Biochemist: Our target is a MoaB/Mog domain-containing protein from Enterococcus.

Its sequence is: MKLYRLGIITLSDKGAQGLRQDESGDLIEKMLKDQFEIIDRILIPDEKEALKQTLIDWCSTCELILTTGGTGLGVRDITPETTMSIADKEIPGISEGMRMLSIKKTPFGMLSRGVAVQRDKTLIINLPGSPKAVEEILTYLQPILSHALDILTDRKTEH

The starting minibinder, 73 residues long, is: QRPLTPSEYFIKYAKKWRRFFRLVHRLAKQGKATPRMEAMYDKLQETVALGEEPSPELEKEYEEVLAEVEAAQ

What site does it cover?

Structural biologist: The site centres on an exposed target strand, where acidic D40 leads into hydrophobic I42, L43 and I44, with helices and loops around it. The binder meets it with its first two helices. All structures and binding effects here are computed, and would take experiments to confirm. Each design is compared with the baseline, the best binder so far, and only an improvement is carried forward.

Biochemist: Would a design with the mutations I11T and A49Y outcompete the starting binder?

Structural biologist: No, it is predicted to lose by a wide margin. In the baseline, I11 on helix 1 rests against target E49 and Q53, and A49 on helix 2 against target L43. The variant has no reliable placement, and this pair alone cannot show which mutation is responsible.

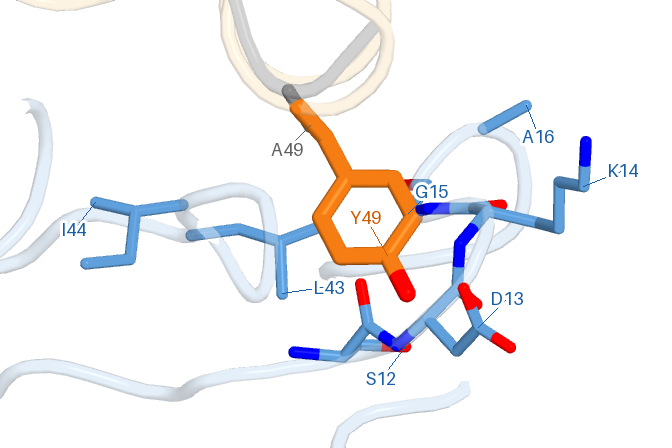
A49Y overlaid on the earlier pose near target S12, G15 and L43, with the old side chain gray, the new one orange and target residues blue. Each close-up shows one of several predicted models, with close polar atoms joined by dashes; the description keeps to bonds found in a majority of the models.

Biochemist: What is your best estimate for A49Y alone: does it strengthen, weaken or preserve binding?

Structural biologist: Preserves it, by this prediction, so the baseline stays. The tyrosine hydrogen-bonds to the backbone of target S12 and G15 and covers more surface, but binder Q45 and V48 lose touch with target I42, perhaps cancelling the gain. This points to I11T as the likely source of the previous loss.

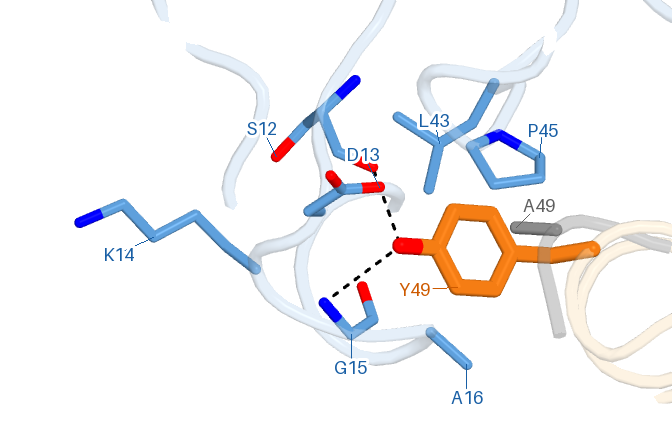
A49Y beside target S12, G15, A16, L43 and P45.

Biochemist: Can R18I be regarded as beneficial?

Structural biologist: No, it is predicted to be very detrimental. R18, on helix 1, forms a salt bridge with target D40, lies against W58 and hydrogen-bonds to T61. Isoleucine cannot supply those polar interactions, which may be why no convincing complex emerges.

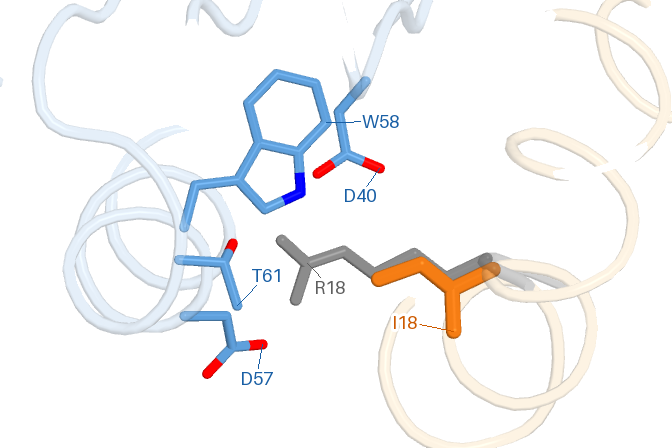
R18I overlaid on the earlier pose, with target D40, W58 and T61.

Biochemist: What happens if we go with R18K?

Structural biologist: Predicted binding gets much weaker, again without a dependable pose. Lysine keeps the charge, so I infer that spanning target D40 and T61 takes arginine's longer reach and branched hydrogen-bonding group.

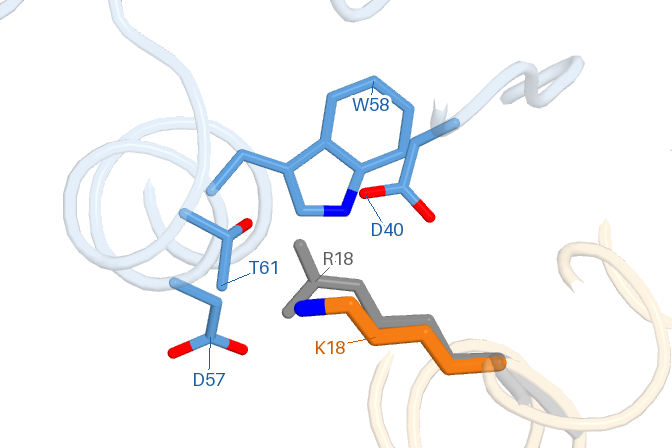
R18K overlaid on the earlier pose, with target D40, D57, W58 and T61.

Biochemist: Evaluate Y41F against the baseline.

Structural biologist: It is expected to underperform badly. Y41, on helix 2, touches target L19, whereas the phenylalanine variant cannot be placed with confidence. Only a hydroxyl is removed, and that contact doesn't explain so large a loss.

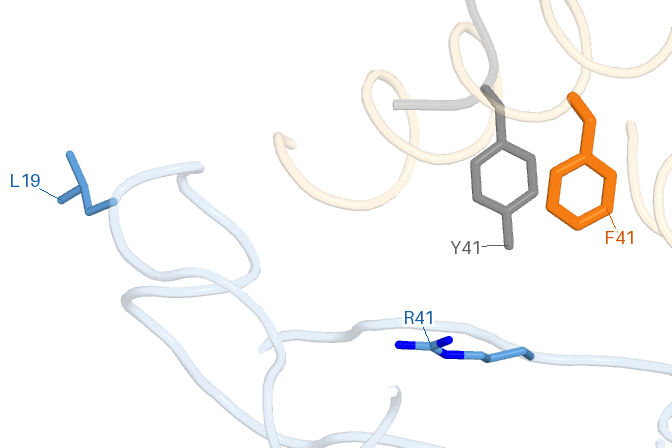
Y41F near target L19 and R41.

Biochemist: Would K15R with A49Y outcompete the baseline?

Structural biologist: Yes, as modelled it would, and both carry forward. K15 on helix 1 has no consistent partner, but arginine makes a salt bridge with target D57 and a hydrogen bond to Q53. Binder Y49 again reaches the backbone of target S12 and G15. Since A49Y alone is neutral, K15R probably supplies the gain, though it may depend on the tyrosine.

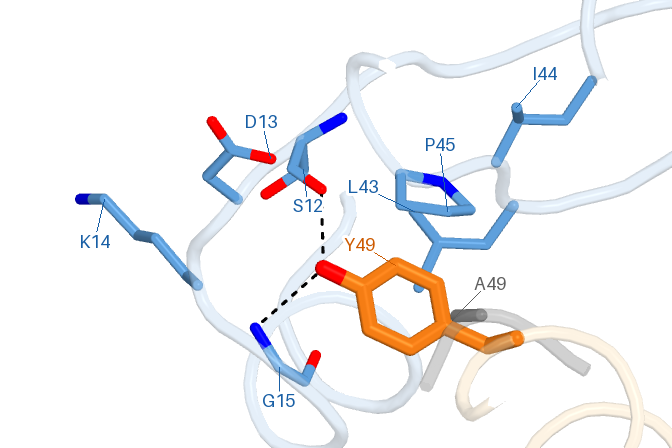
A49Y among target S12, G15, L43, I44 and P45.

Biochemist: Would you estimate that F10S strengthens, weakens or preserves binding?

Structural biologist: Weakens it greatly, by this prediction. F10, on helix 1, fits against a hydrophobic patch of target I42, I44, P45 and A50. Small, polar serine makes no lasting contact, presumably leaving that patch poorly covered.

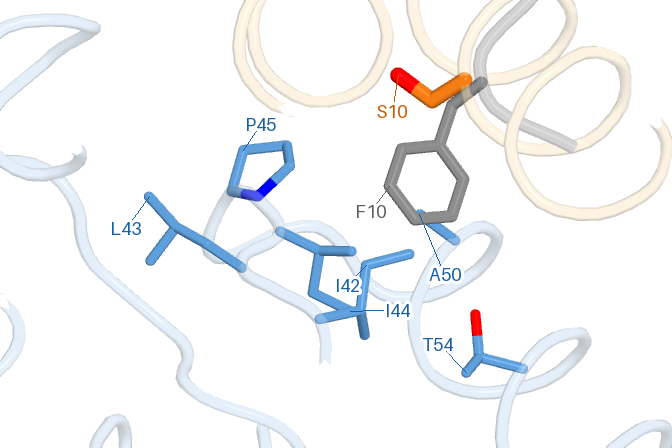
F10S facing target I42, I44, P45 and A50.

Biochemist: Is H25R beneficial for engaging the target?

Structural biologist: Yes, it is predicted to help, and it joins the baseline. H25 on helix 1 hydrogen-bonds to target E29 and touches I38. Arginine instead forms a salt bridge with E29 and leans on target R41. A full positive charge probably suits the glutamate better than a mostly neutral histidine does.

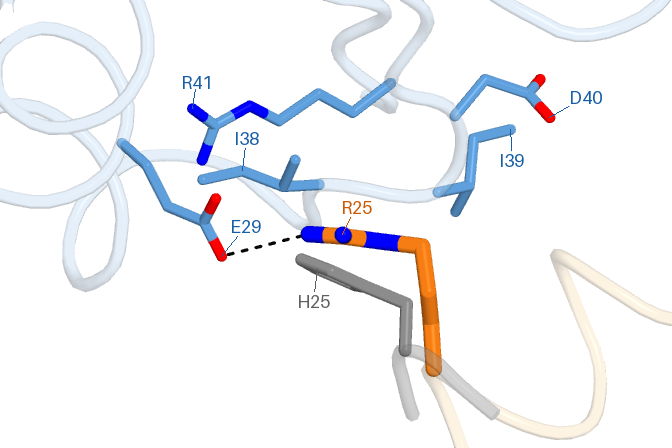
H25R beside target E29, I38 and R41.

Biochemist: What happens to binding with R18K and R25F together?

Structural biologist: It gets far weaker in the prediction. The salt bridges to target D40 and E29 vanish and the binder sits differently, its K18 just grazing target Q142 and its F25 lying by target M1, L3 and F36. R18K is damaging alone, so the share due to R25F is unclear.

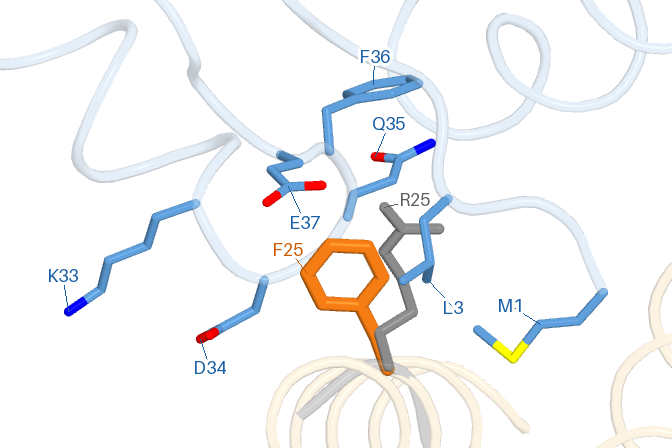
R25F near target M1, L3 and F36, with the old binder overlaid on the new pose.

Biochemist: How do you evaluate R15Y against the baseline?

Structural biologist: It is expected to fall far short, and its placement is uncertain. Tyrosine cannot replace arginine's salt bridge to target D57, and its rigid ring may fit poorly beside Q53.

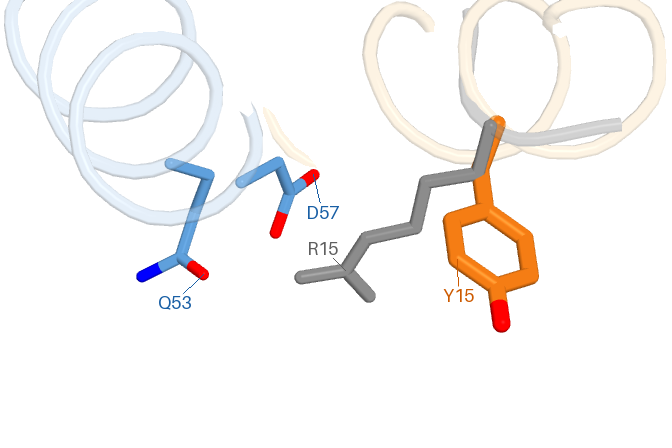
R15Y overlaid on the earlier pose, with target Q53 and D57.

Biochemist: Would the F10W design outcompete the baseline?

Structural biologist: No, it is predicted to lose heavily. Tryptophan still touches target P45 and A50 and adds E47, but gives up I42 and I44. Hydrogen bonds from binder S7 to target E47 and from binder R15 to target Q53 also go. With serine apparently too small and tryptophan too bulky, the patch seems sized for phenylalanine.

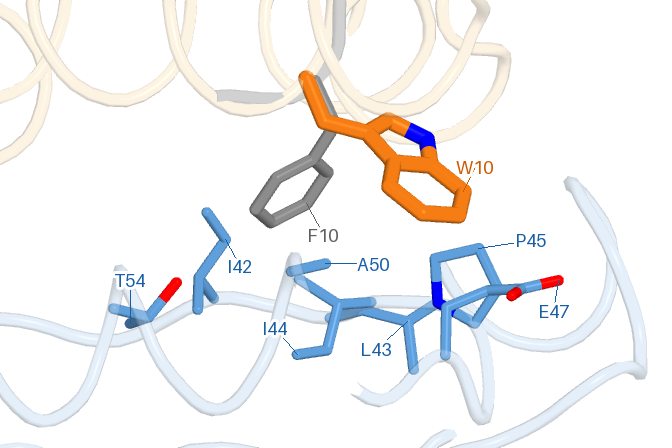
F10W with target I42, I44, P45, E47 and A50.

Biochemist: What is your best estimate of how K60R affects binding?

Structural biologist: It preserves it, as computed, and is not kept. Position 60 is on helix 3, where neither side chain steadily contacts the target.

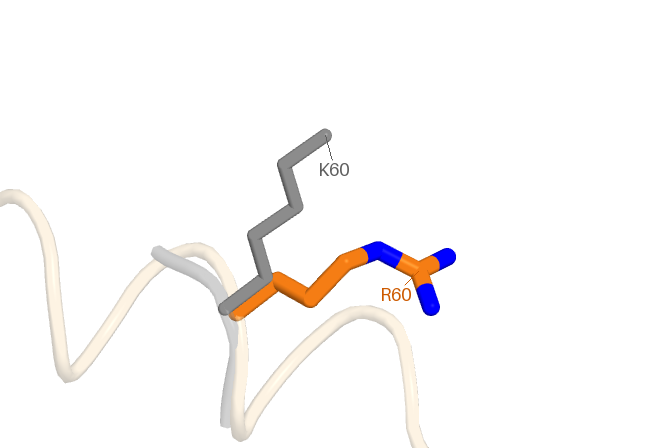
K60R, with no target residue close enough to draw.

Biochemist: Can R22I with V69A be regarded as beneficial?

Structural biologist: Yes, the pair is predicted to be beneficial and becomes the baseline. On helix 1, R22's salt bridge with target D40 gives way to isoleucine packing, and binder R25 now touches D40 too. Less crowding among arginines might help. Position 69 on helix 3 has no regular target contact before or after, but neither mutation is tested alone, so neither gets the credit.

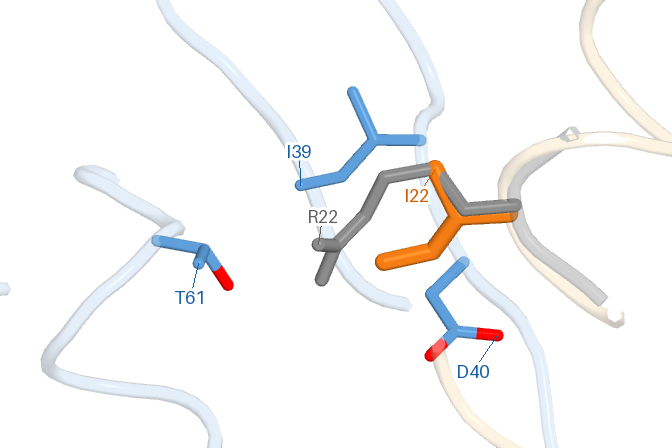
R22I beside target I39, D40 and T61.

Biochemist: What happens if we go with I11Y and Y49E?

Structural biologist: Computed binding drops sharply, with no trustworthy pose. Tyrosine may be too large for I11's spot against target E49, A50 and Q53. Glutamate, meanwhile, replaces the ring covering target L43, I44 and P45 with a charge. Either could be responsible.

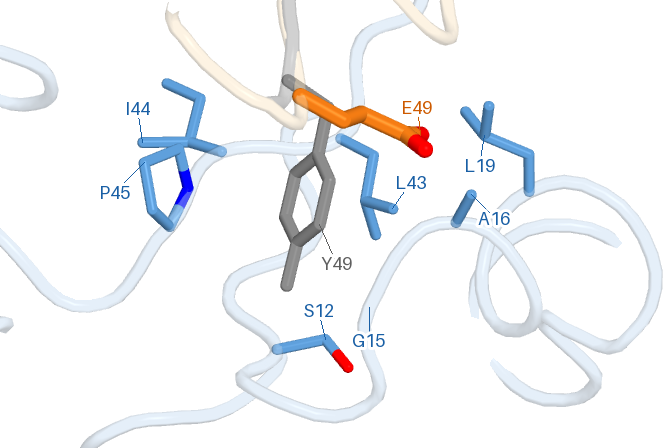
Y49E overlaid on the earlier pose, with target S12, G15, L43, I44 and P45.

Biochemist: Evaluate I11H with Q45V against the baseline.

Structural biologist: That design is expected to do much worse, and it finds no clear position. Histidine puts a polar ring in place of I11's aliphatic surface. On helix 2, Q45 touches target L19 and hydrogen-bonds to the backbone of target R41, a bond valine's side chain cannot make. The effects cannot be separated.

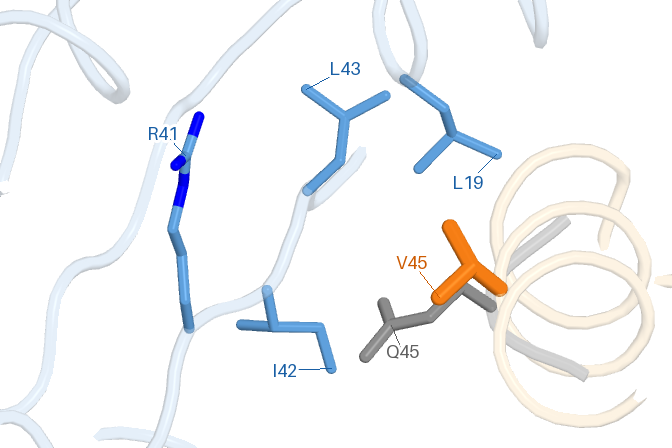
Q45V overlaid on the earlier pose, with target L19, R41 and L43.

Biochemist: Would I22V with E46Q outcompete the baseline?

Structural biologist: Plausibly not; they are predicted to be evenly matched, so the baseline stands. Valine touches target D40 as isoleucine does. On helix 2, E46's contacts with target A16 and L19 lapse with glutamine, suggesting that they contribute little.

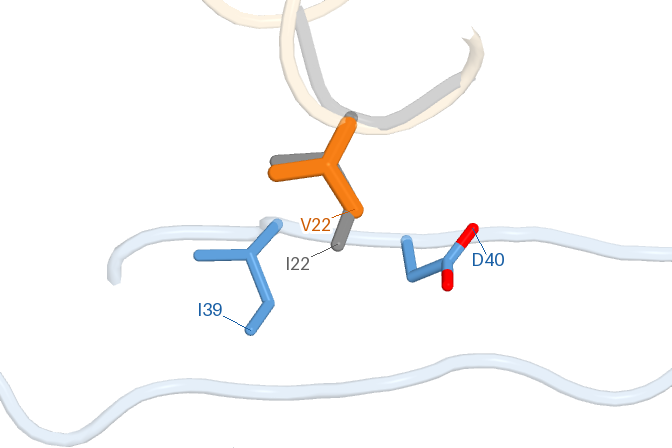
I22V beside target I39 and D40.

Biochemist: By your estimate, does R25H with Y49I strengthen, weaken or preserve binding?

Structural biologist: Weakens it greatly, by this prediction. The salt bridge to target E29 and the hydrogen bonds to target S12 and G15 disappear. The binder shifts, with its H25 by target M1, D34 and Q35 and its I49 by target H147. Reversing the helpful H25R probably contributes, but earlier designs hold the site with histidine, so Y49I may matter too.

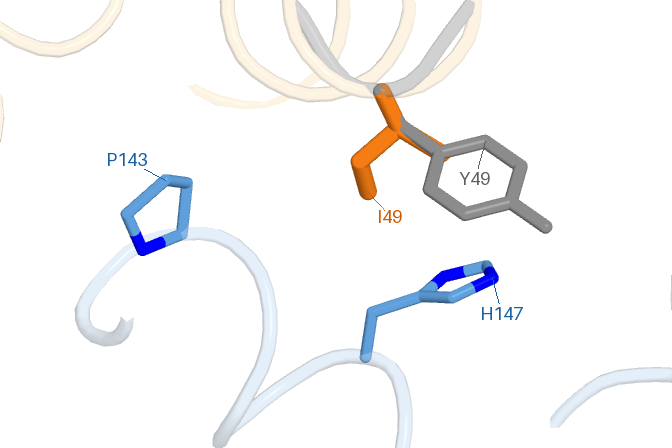
Y49I near target P143 and H147, with the old binder overlaid on the new pose.

Biochemist: Which design is best overall?

Structural biologist: The one carrying K15R, R22I, H25R, A49Y and V69A. It is predicted to bind far better than the start, with a confidently modelled interface.

Its sequence is: QRPLTPSEYFIKYARKWRRFFILVRRLAKQGKATPRMEAMYDKLQETVYLGEEPSPELEKEYEEVLAEAEAAQ

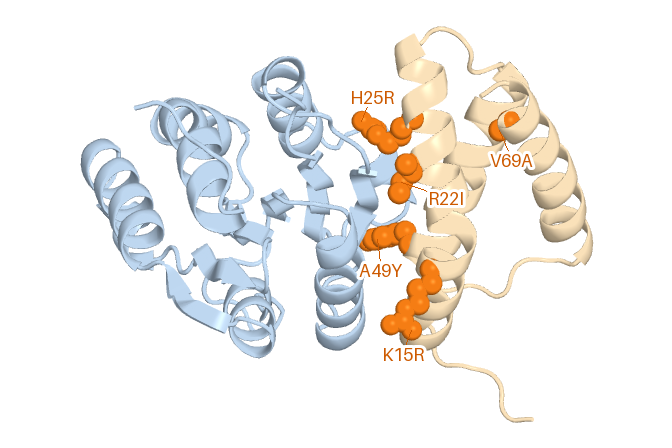
The final complex, with the target pale blue, the binder pale orange and side chains that differ from the start as orange spheres.

Biochemist: What does this target want from a binder?

Structural biologist: The predictions favor a first helix with closely fitted hydrophobic residues followed by a row of arginines. Binder F10 covers target I42, I44, P45 and A50, with binder I11 alongside. Arginines at 15, 18 and 25 pair with target D57, D40 and E29 respectively, while position 22 between them accepts isoleucine or valine.

On helix 2, they favor keeping Y41, although its contacts don't reveal why. Binder Q45 and Y49 offer hydrogen bonds to the target's backbone, but the evidence is less direct: tyrosine at 49 is neutral alone, and both are replaced only alongside other mutations.

They disfavor serine or tryptophan at 10, tyrosine at 15, and even the conservative-looking R18K and Y41F. Every design that replaces I11 also fares poorly, though always with a second mutation, so the predictions favor leaving that isoleucine in place.